# Residue replacements in a minibinder against a bacterial hemerythrin-like protein

The target was a bacterial hemerythrin-like domain-containing protein.

Target sequence: MKATEILMQEHRLIEQVLDCLEEAACRLDDGEEIEAEFFIDAAEFVAGFADGSHHRKEEDILFVAMTAKDMPADSGPVAVMLHEHEEGRRLTAAFRSAAEQMKTGDTSAAMDVIQNVLDYVNLLREHIIKEDNVLFPMADQLVTGDDMRVVSRKFEQALAEDEASGEIKRYQELALKLSTALSVVT

Starting minibinder, the first reference: SEEERERRKRRQERLYRLMLEIMEDLYEKREEKKREYEELIEELKKRGNEEARREIPRFERAVRRLEQQMKALSEWAEIIKEMLREVRQ

Backbone model:
């Protein structure tokens, strides 16, 4: 399977969790009680799967192959994606921290959870649109033949490492747990 | 060397032009699909039956998705155009 196809499949799972996060934030904003553990679990998925696995493959493998084809690393589309990855990390840390405070009984932290979750969801949805519809088609045109086979081989190696550690199964189960907790239709 | 720097500049210019061609093609394909869905929506509205009314929201959502994709393509095309202008200076 081509590297960009693997990433787009992973986007579908990430989008499911984004839907769960948005729903939970909206319910919390409407005055419903949502357990802080929901947001802590969601942050675990985001930090581990979306960032630690998915963005890592983009940054360490795909973007490297694109810059080897003379695409700049410090300006243009790659630079935009790298910046958005960093902003996503900041927002994830912020809503995770707010959820931990909520868990200790600080109900005022709920507003920080809501705001940072919704900011994260908005950022990632726009980010995924740009990757799916612009960056990845561009990568397929720039990185071709044997060069794309090398990229895909490195992706398979990274996935094999994640699978051997049990992380892939854990994140899939975590995404299902989040969806089930809210009864969000998939 | 100055010769190596000039060759890199020319490779970058060719790259940016290629990127813009790809983005224009991607944009045009989405624009065409959007028009097809808009025509289907209008046809369904003229029929007015219950089946047509259930289908319209589905195509309207597809149109909105295409508009988002076209917006992303346009925004990034402007970034590439600026990069091209800078290389040519």
């Amino acid at each position: 399977m081509k590297a960009t196809e693997i990433l787009m499949q992973e986007h579908r799972l990430i989008e499911q969790v984004l839907d769960c996060l948005e729903e939970a934030a909206c319910r919390l904003d409407d005055g419903e009680e949502i357990e802080a553990e929901f947001f802590i679990d969601a942050a675990e998925f985001v930090a581990g799967f979306a960032d630690g696995s998915h963005h890592r493959k983009e940054e360490d493998i795909l973007f490297v192959a694109m810059t080897a084809k003379d695409m700049p690393a410090d300006s243009g589309p790659v630079a935009v994606m790298l910046h958005e990855h960093e902003e996503g990390r900041r927002l994830t840390a912020a809503f995770r921290s707010a959820a931990e405070q909520m868990k200790t009984g600080d109900t005022s932290a709920a507003m920080d959870v809501i705001q940072n979750v919704l900011d994260y969801v908005n950022l990632l949805r726009e980010h995924i649109i740009k990757e799916d519809n612009v960056l990845f088609p561009m990568a397929d045109q720039l990185v071709t033949g044997d060069d794309m086979r090398v990229v895909s081989r490195k992706f398979e190696q990274a996935l094999a490492e994640d699978e051997a550690s049990g992380e892939i199964k854990r994140y899939q189960e975590l995404a299902l747990k989040l969806s089930t907790a809210l009864s969000v239709v998939t | 060397s100055e010769e190596e720097r000039e060759r890199r500049k020319r490779r970058q210019e060719r790259l940016y032009r290629l990127m813009l061609e790809i983005m224009e093609d991607l944009y045009e394909k989405r624009e065409e699909k959007k028009r097809e869905y808009e025509e289907l929506i209008e046809e369904l509205k003229k029929r007015g039956n219950e089946e047509a009314r259930r289908e319209i929201p589905r195509f309207e959502r597809a149109v909105r998705r295409l508009e988002q994709q076209m917006k992303a393509l346009s925004e990034w095309a402007e970034i590439i155009k600026e990069m091209l202008r800078e290389v040519r200076q």

All structures and outcomes described here were computed, not measured.

## L15N

Replacing binder L15 with asparagine (L15N) was predicted to be very harmful. In the reference, this helix 1 leucine rested against target D70, M71 and L142, whereas the new design could not be placed reliably on the target. A shorter, polar side chain probably made a poor partner for the nonpolar methionine and leucine.

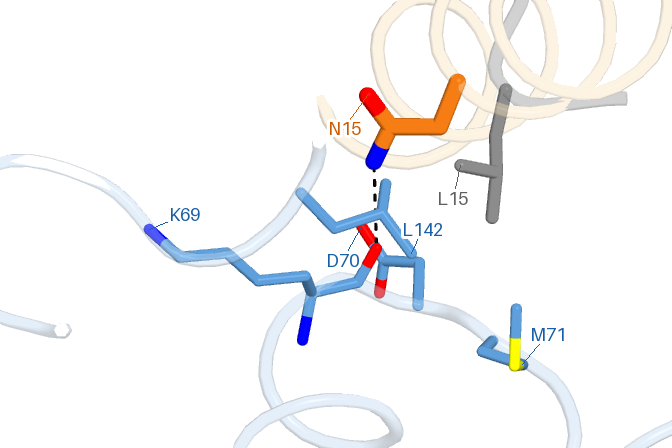
Binder L15N with target K69, D70, M71 and L142, showing the old side chain in gray, the new one in orange and the target's residues in blue. In every panel, a dashed line is a polar contact in that particular model; some don't hold up in repeat predictions, and the text doesn't count them.

## I22P/L73V

I22P/L73V was expected to reduce affinity. Binder I22, in helix 1, had contacted target M138 and Q141, and binder L73, in helix 2, had met target V134. No dependable complex was obtained. Proline disrupts helical hydrogen bonding and valine has less reach than leucine, so either replacement could have been responsible.

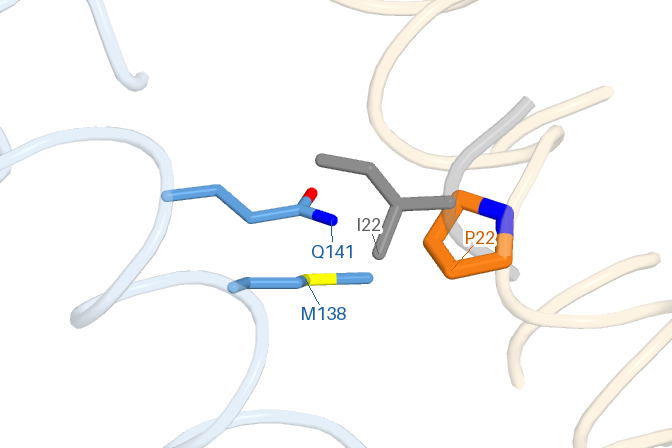
Binder I22P beside target M138 and Q141.

## R30P/A72L

A large predicted loss followed R30P/A72L. Binder R30, in helix 1, had formed a hydrogen bond with target N133, while binder A72, in helix 2, only grazed target I129, K130 and V134. The new binding mode was uncertain. Proline could not supply that hydrogen bond and may have distorted the helix, and leucine may have crowded its site.

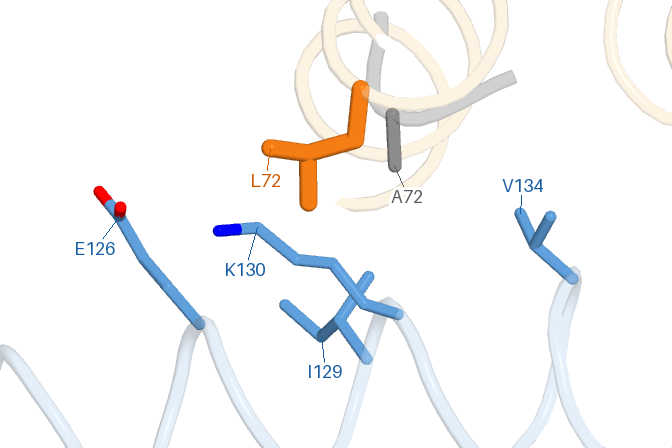
Binder A72L among target E126, I129, K130 and V134.

## M23F/L26Y

The helix 1 pair M23F/L26Y was expected to reduce affinity sharply. Binder M23 had lain against target V134 and M138, and binder L26 against target P137. With both rings present, the binder had no convincing placement. Rigid aromatic groups may have been too bulky for a surface that accommodated aliphatic chains, although their separate effects were unknown.

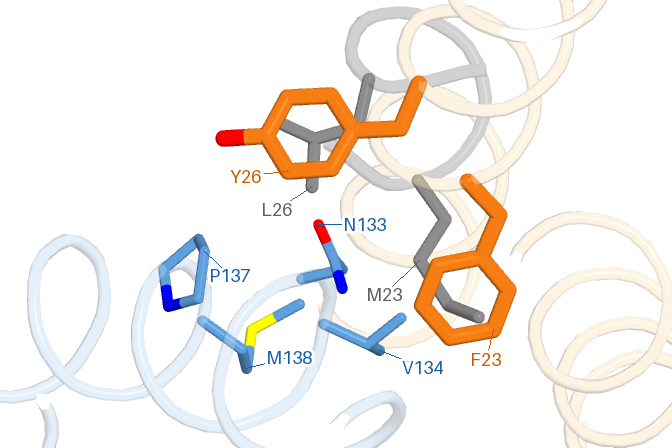
Binder M23F and L26Y facing target N133, V134, P137 and M138.

## Q69N/I79V

Q69N/I79V, both in helix 2, was predicted to be strongly harmful. Binder Q69 had leaned on target N133, and binder I79 had made only glancing contact with target G76 and V80. Each replacement removed one carbon while preserving the residue's general chemistry. Lost reach was therefore a possible cause, but the modelled complex was too uncertain to confirm it.

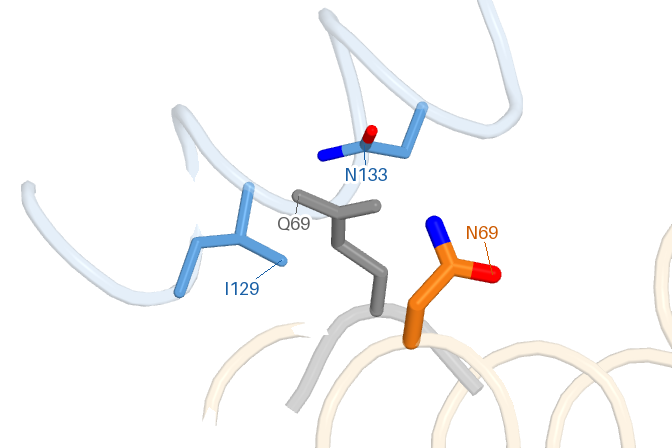
Binder Q69N, superimposed on the reference pose, with target I129 and N133.

## R30K

On its own, R30K gave a predicted loss. The reference arginine had donated a hydrogen bond to target N133, and the lysine design had no well-defined position on the target. Because the positive charge was retained, the result suggested that the length or hydrogen-bonding geometry of arginine mattered beyond charge alone.

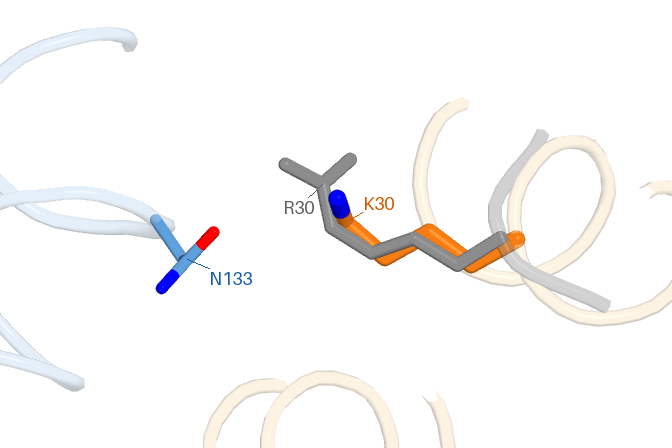
Binder R30K, laid onto the reference pose, next to target N133.

## L73A/I79T

For L73A/I79T, the predicted loss was large. Binder L73 had covered target V134, and binder I79 had sat just within reach of target G76 and V80. The design yielded no trustworthy bound arrangement. Alanine removed most of the leucine side chain and threonine introduced a hydroxyl group, which together probably weakened the nonpolar face of helix 2.

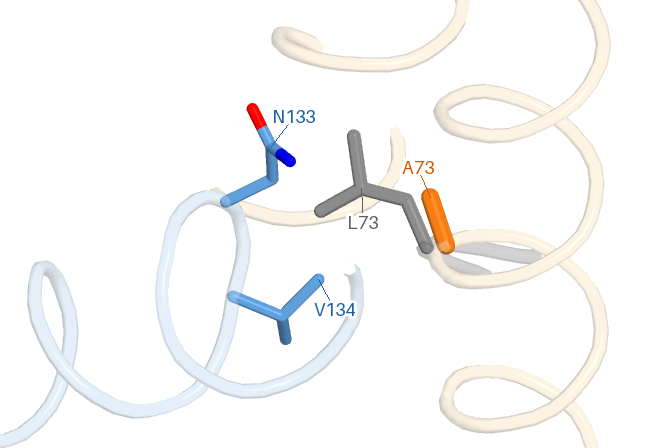
Binder L73A opposite target N133 and V134.

## M23W/Q69N

M23W/Q69N was expected to reduce affinity greatly. The contacts of binder M23 with target V134 and M138, and of binder Q69 with target N133, could not be followed into a reliable new model. Tryptophan may have been too large for the methionine site. Q69N had now appeared in two unfavorable designs, but never alone, so its share remained unclear.

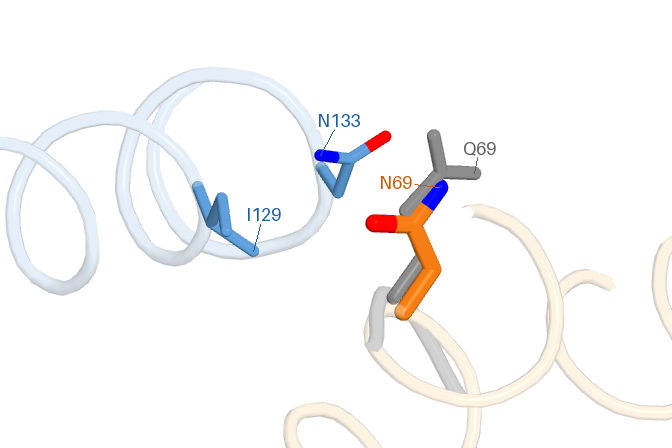
Binder Q69N, overlaid on the reference pose, near target I129 and N133.

## I22L

The single replacement I22L was predicted to be helpful. Leucine kept the contacts of isoleucine with target M138 and Q141 and also reached target P137, although binder M19 lost contact with target M71. Moving the side-chain branch away from the backbone plausibly improved the fit, and leucine also tends to favor helices. This design became the reference.

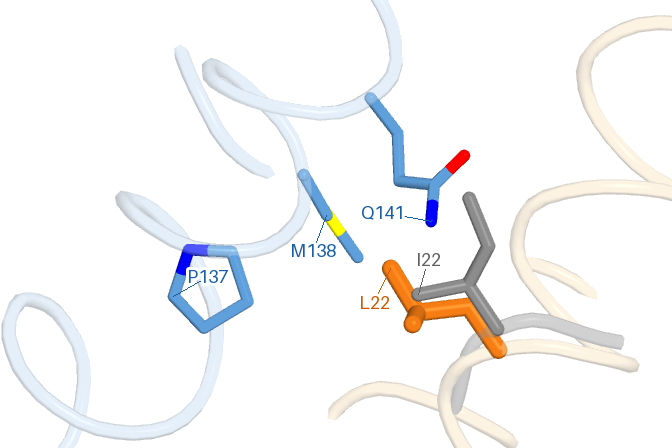
Binder I22L with target P137, M138 and Q141.

## R11L/I80Y

Made on the new reference, R11L/I80Y produced a large predicted loss. Binder R11, in helix 1, had formed a salt bridge with target D70, and binder I80, in helix 2, had nestled against target P77 and M138. The new design could not be positioned with confidence. Leucine could not pair with the acidic group, and tyrosine may have overfilled the isoleucine site.

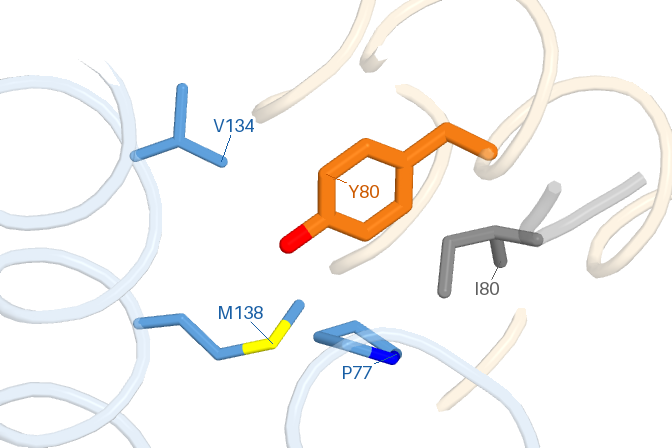
Binder I80Y near target P77, V134 and M138.

## L15Q/L22K

L15Q/L22K was predicted to be very harmful. Binder L15 had touched target D70 and L142, but glutamine met target M138 instead. Binder L22 had spanned target P137, M138 and Q141, whereas lysine merely brushed target N133. Among other rearrangements, binder L26 moved from target P137 to N133, and binder R30 lost its hydrogen bond. Two polar side chains apparently disturbed the hydrophobic packing along helix 1.

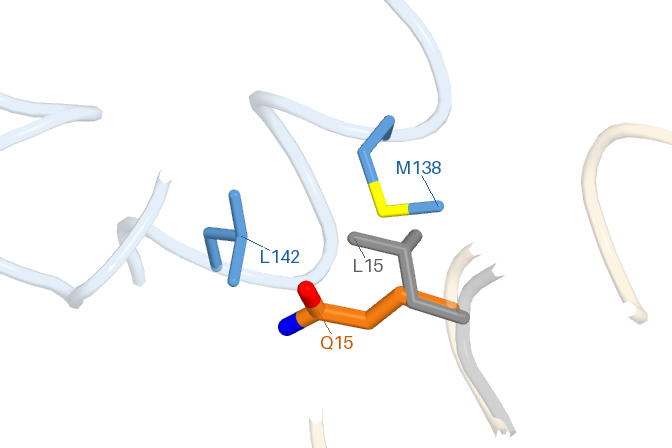
Binder L15Q with target M138 and L142, with the old binder laid onto the new pose.

## Q68M/M83W

The helix 2 replacements Q68M/M83W were expected to reduce affinity substantially. Binder position 68 exchanged target I129 for N122, while position 83 kept target G76 and P77 but traded P72 for V80. The binder shifted, separating its M23, L26 and W76 from target M138, P137 and L135, respectively. New contacts formed elsewhere but apparently did not compensate, and either replacement could have driven the movement.

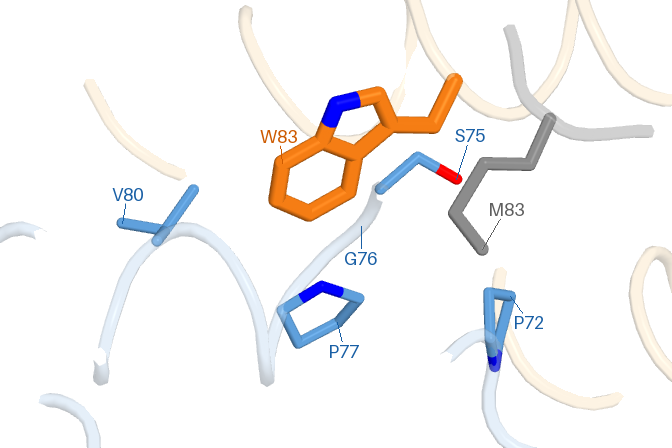
Binder M83W alongside target P72, S75, G76, P77 and V80.

## E39A/W76A

E39A/W76A was predicted to be harmless but no improvement, and the reference was retained. Binder position 39, in helix 1, had no persistent target contact before or after. Binder W76, in helix 2, had covered target P77, V80, M81, K130, V134 and L135, of which alanine kept only K130. The binder shifted, bringing its R8 to target D70 and its L15 to target M138 and Q141, while its M23, L26 and R30 lost contacts. These changes did not readily explain why losing tryptophan cost so little.

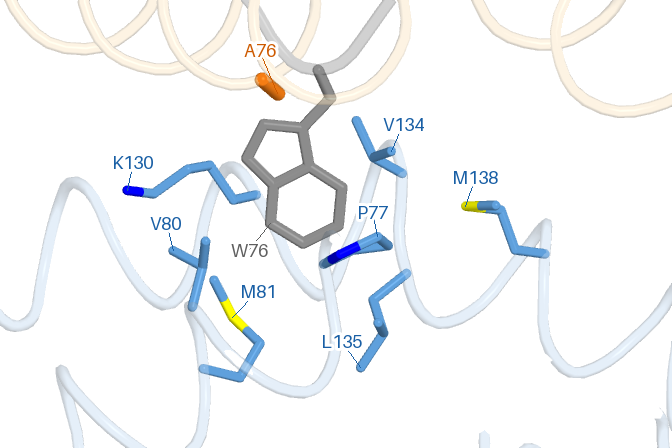
Binder W76A with target P77, V80, M81, K130, V134, L135 and M138.

## L18V/I79M

A predicted gain came with L18V/I79M. Binder L18, in helix 1, had lacked a stable target contact, whereas valine met target Q141. At binder position 79, methionine retained target G76 and added P77, perhaps because its longer, flexible chain could follow the surface where a target loop entered a helix. Neither replacement was tested alone, and both were carried into the new reference.

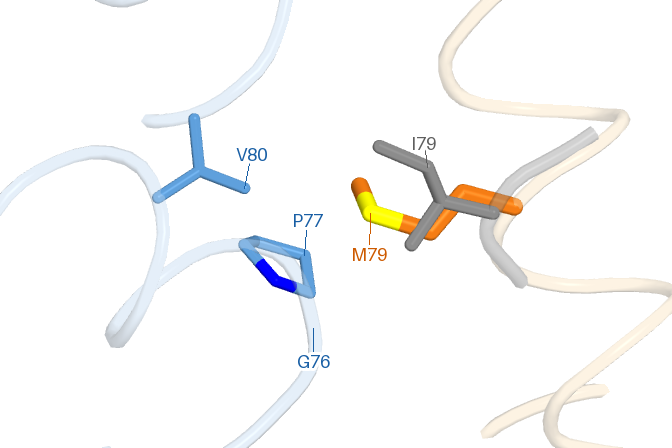
Binder I79M beside target G76, P77 and V80.

## L15R/I80Y

L15R/I80Y was expected to reduce affinity severely. In the reference, binder L15 lay against target M71 and L142, and binder I80 against target P77 and M138. No credible complex emerged after the replacements. Both sites were largely nonpolar, so the charge of arginine, the bulk of tyrosine or both may have been at fault.

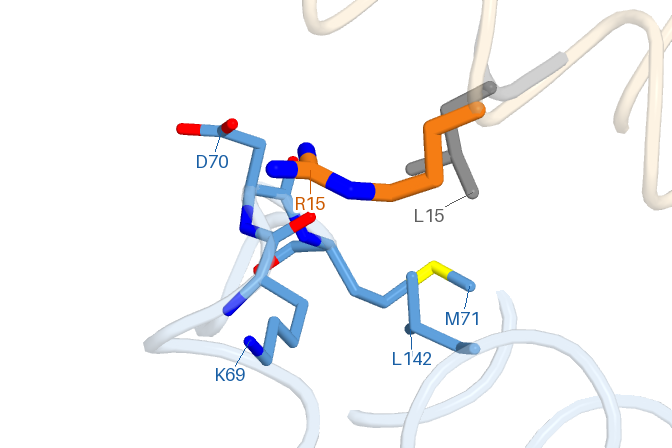
Binder L15R, placed on the reference pose, with target K69, D70, M71 and L142.

## L15Y/M23W

The design carrying L15Y/M23W showed a large predicted loss. Tyrosine kept target L142, exchanged M71 for M138 and formed a hydrogen bond to the backbone of target K69. Tryptophan, however, made no lasting contact where binder M23 had engaged target V134 and M138. Despite some new contacts elsewhere, binder V18 and M19 also left target Q141. The larger rings probably prevented helix 1 from seating as before, outweighing the added hydrogen bond.

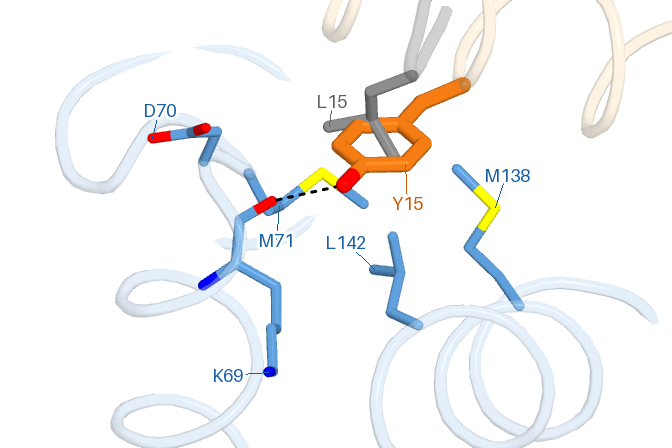
Binder L15Y among target K69, D70, M71, M138 and L142.

## M19L/A72V

M19L/A72V was expected to enhance affinity. At binder position 19, in helix 1, leucine kept target M138 and exchanged the polar Q141 for the nonpolar L142. Binder V72 settled against target K130, which alanine had only skimmed. Binder L22 regained target Q141, while binder L15 and W76 lost target M71 and M138, respectively. A closer aliphatic fit at either replaced position could have explained the result, and the design became the reference.

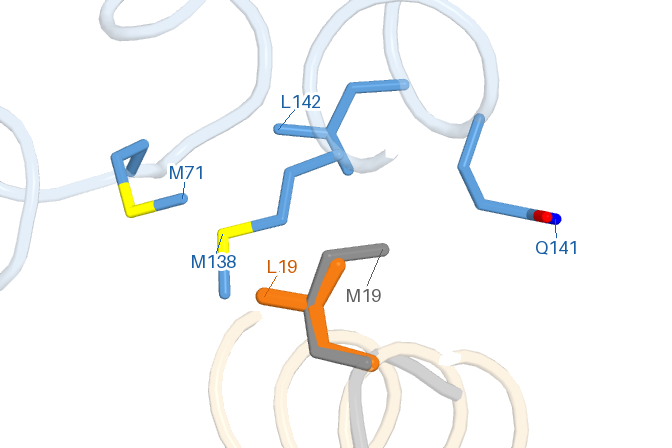
Binder M19L with target M71, M138, Q141 and L142.

## Q69E/W76A

Predicted affinity was essentially unchanged by Q69E/W76A, and neither replacement was kept. Glutamate, similar in length to glutamine, preserved the contact with target N133. Alanine retained only target V134 from the broad tryptophan footprint. Binder V72 gained target V134, binder I80 lost target P77, and binder E75 approached the similarly charged target E126. Again, the contacts did not account for the tolerance of alanine.

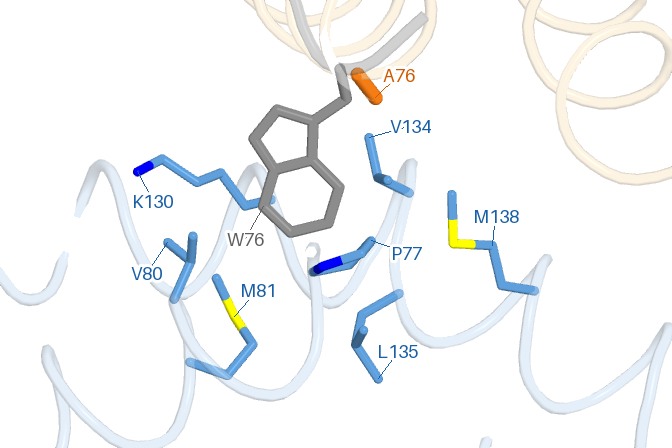
Binder W76A facing target P77, V80, M81, K130, V134, L135 and M138.

## L18V/M19L/I22L/A72V/I79M

The best design overall combined L18V/M19L/I22L/A72V/I79M. It represented a large predicted gain over the starting minibinder, and its interface was modelled with confidence.

Final sequence: SEEERERRKRRQERLYRVLLELMEDLYEKREEKKREYEELIEELKKRGNEEARREIPRFERAVRRLEQQMKVLSEWAEMIKEMLREVRQ

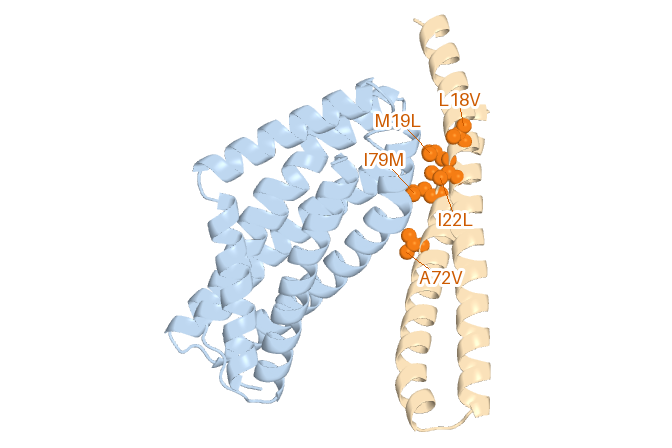
The whole final complex, with the target in pale blue, the binder in pale orange and the side chains that differ from the start as orange spheres.

## What the predictions favored

The predictions favored a face of medium-sized aliphatic side chains across both binder helices. On helix 1, leucines at 15, 19, 22 and 26, together with V18 and M23, covered target V134, P137, M138, Q141 and L142. On helix 2, V72 and L73 met target K130 and V134, while M79, I80 and M83 gathered around target P77. The preferences for leucine at 15 and 22 were supported by single replacements, whereas the others rested on pairs.

Long polar side chains bordered this face. Binder R11 paired with target D70, and binder R30 and Q69 engaged target N133. Arginine was preferred to lysine at 30, and glutamate was tolerated at 69 in the one design that carried it. Binder W76 appeared dispensable in both designs that removed it, despite its extensive contacts.

The predictions argued against polar or charged residues at binder positions 15 and 22 and against proline within helix 1. On the evidence of paired replacements, they also disfavored aromatic rings at 15, 23, 26, 80 and 83 and smaller side chains at 69, 73 and 79. Every predicted gain came from modestly reshaping side chains that were already hydrophobic.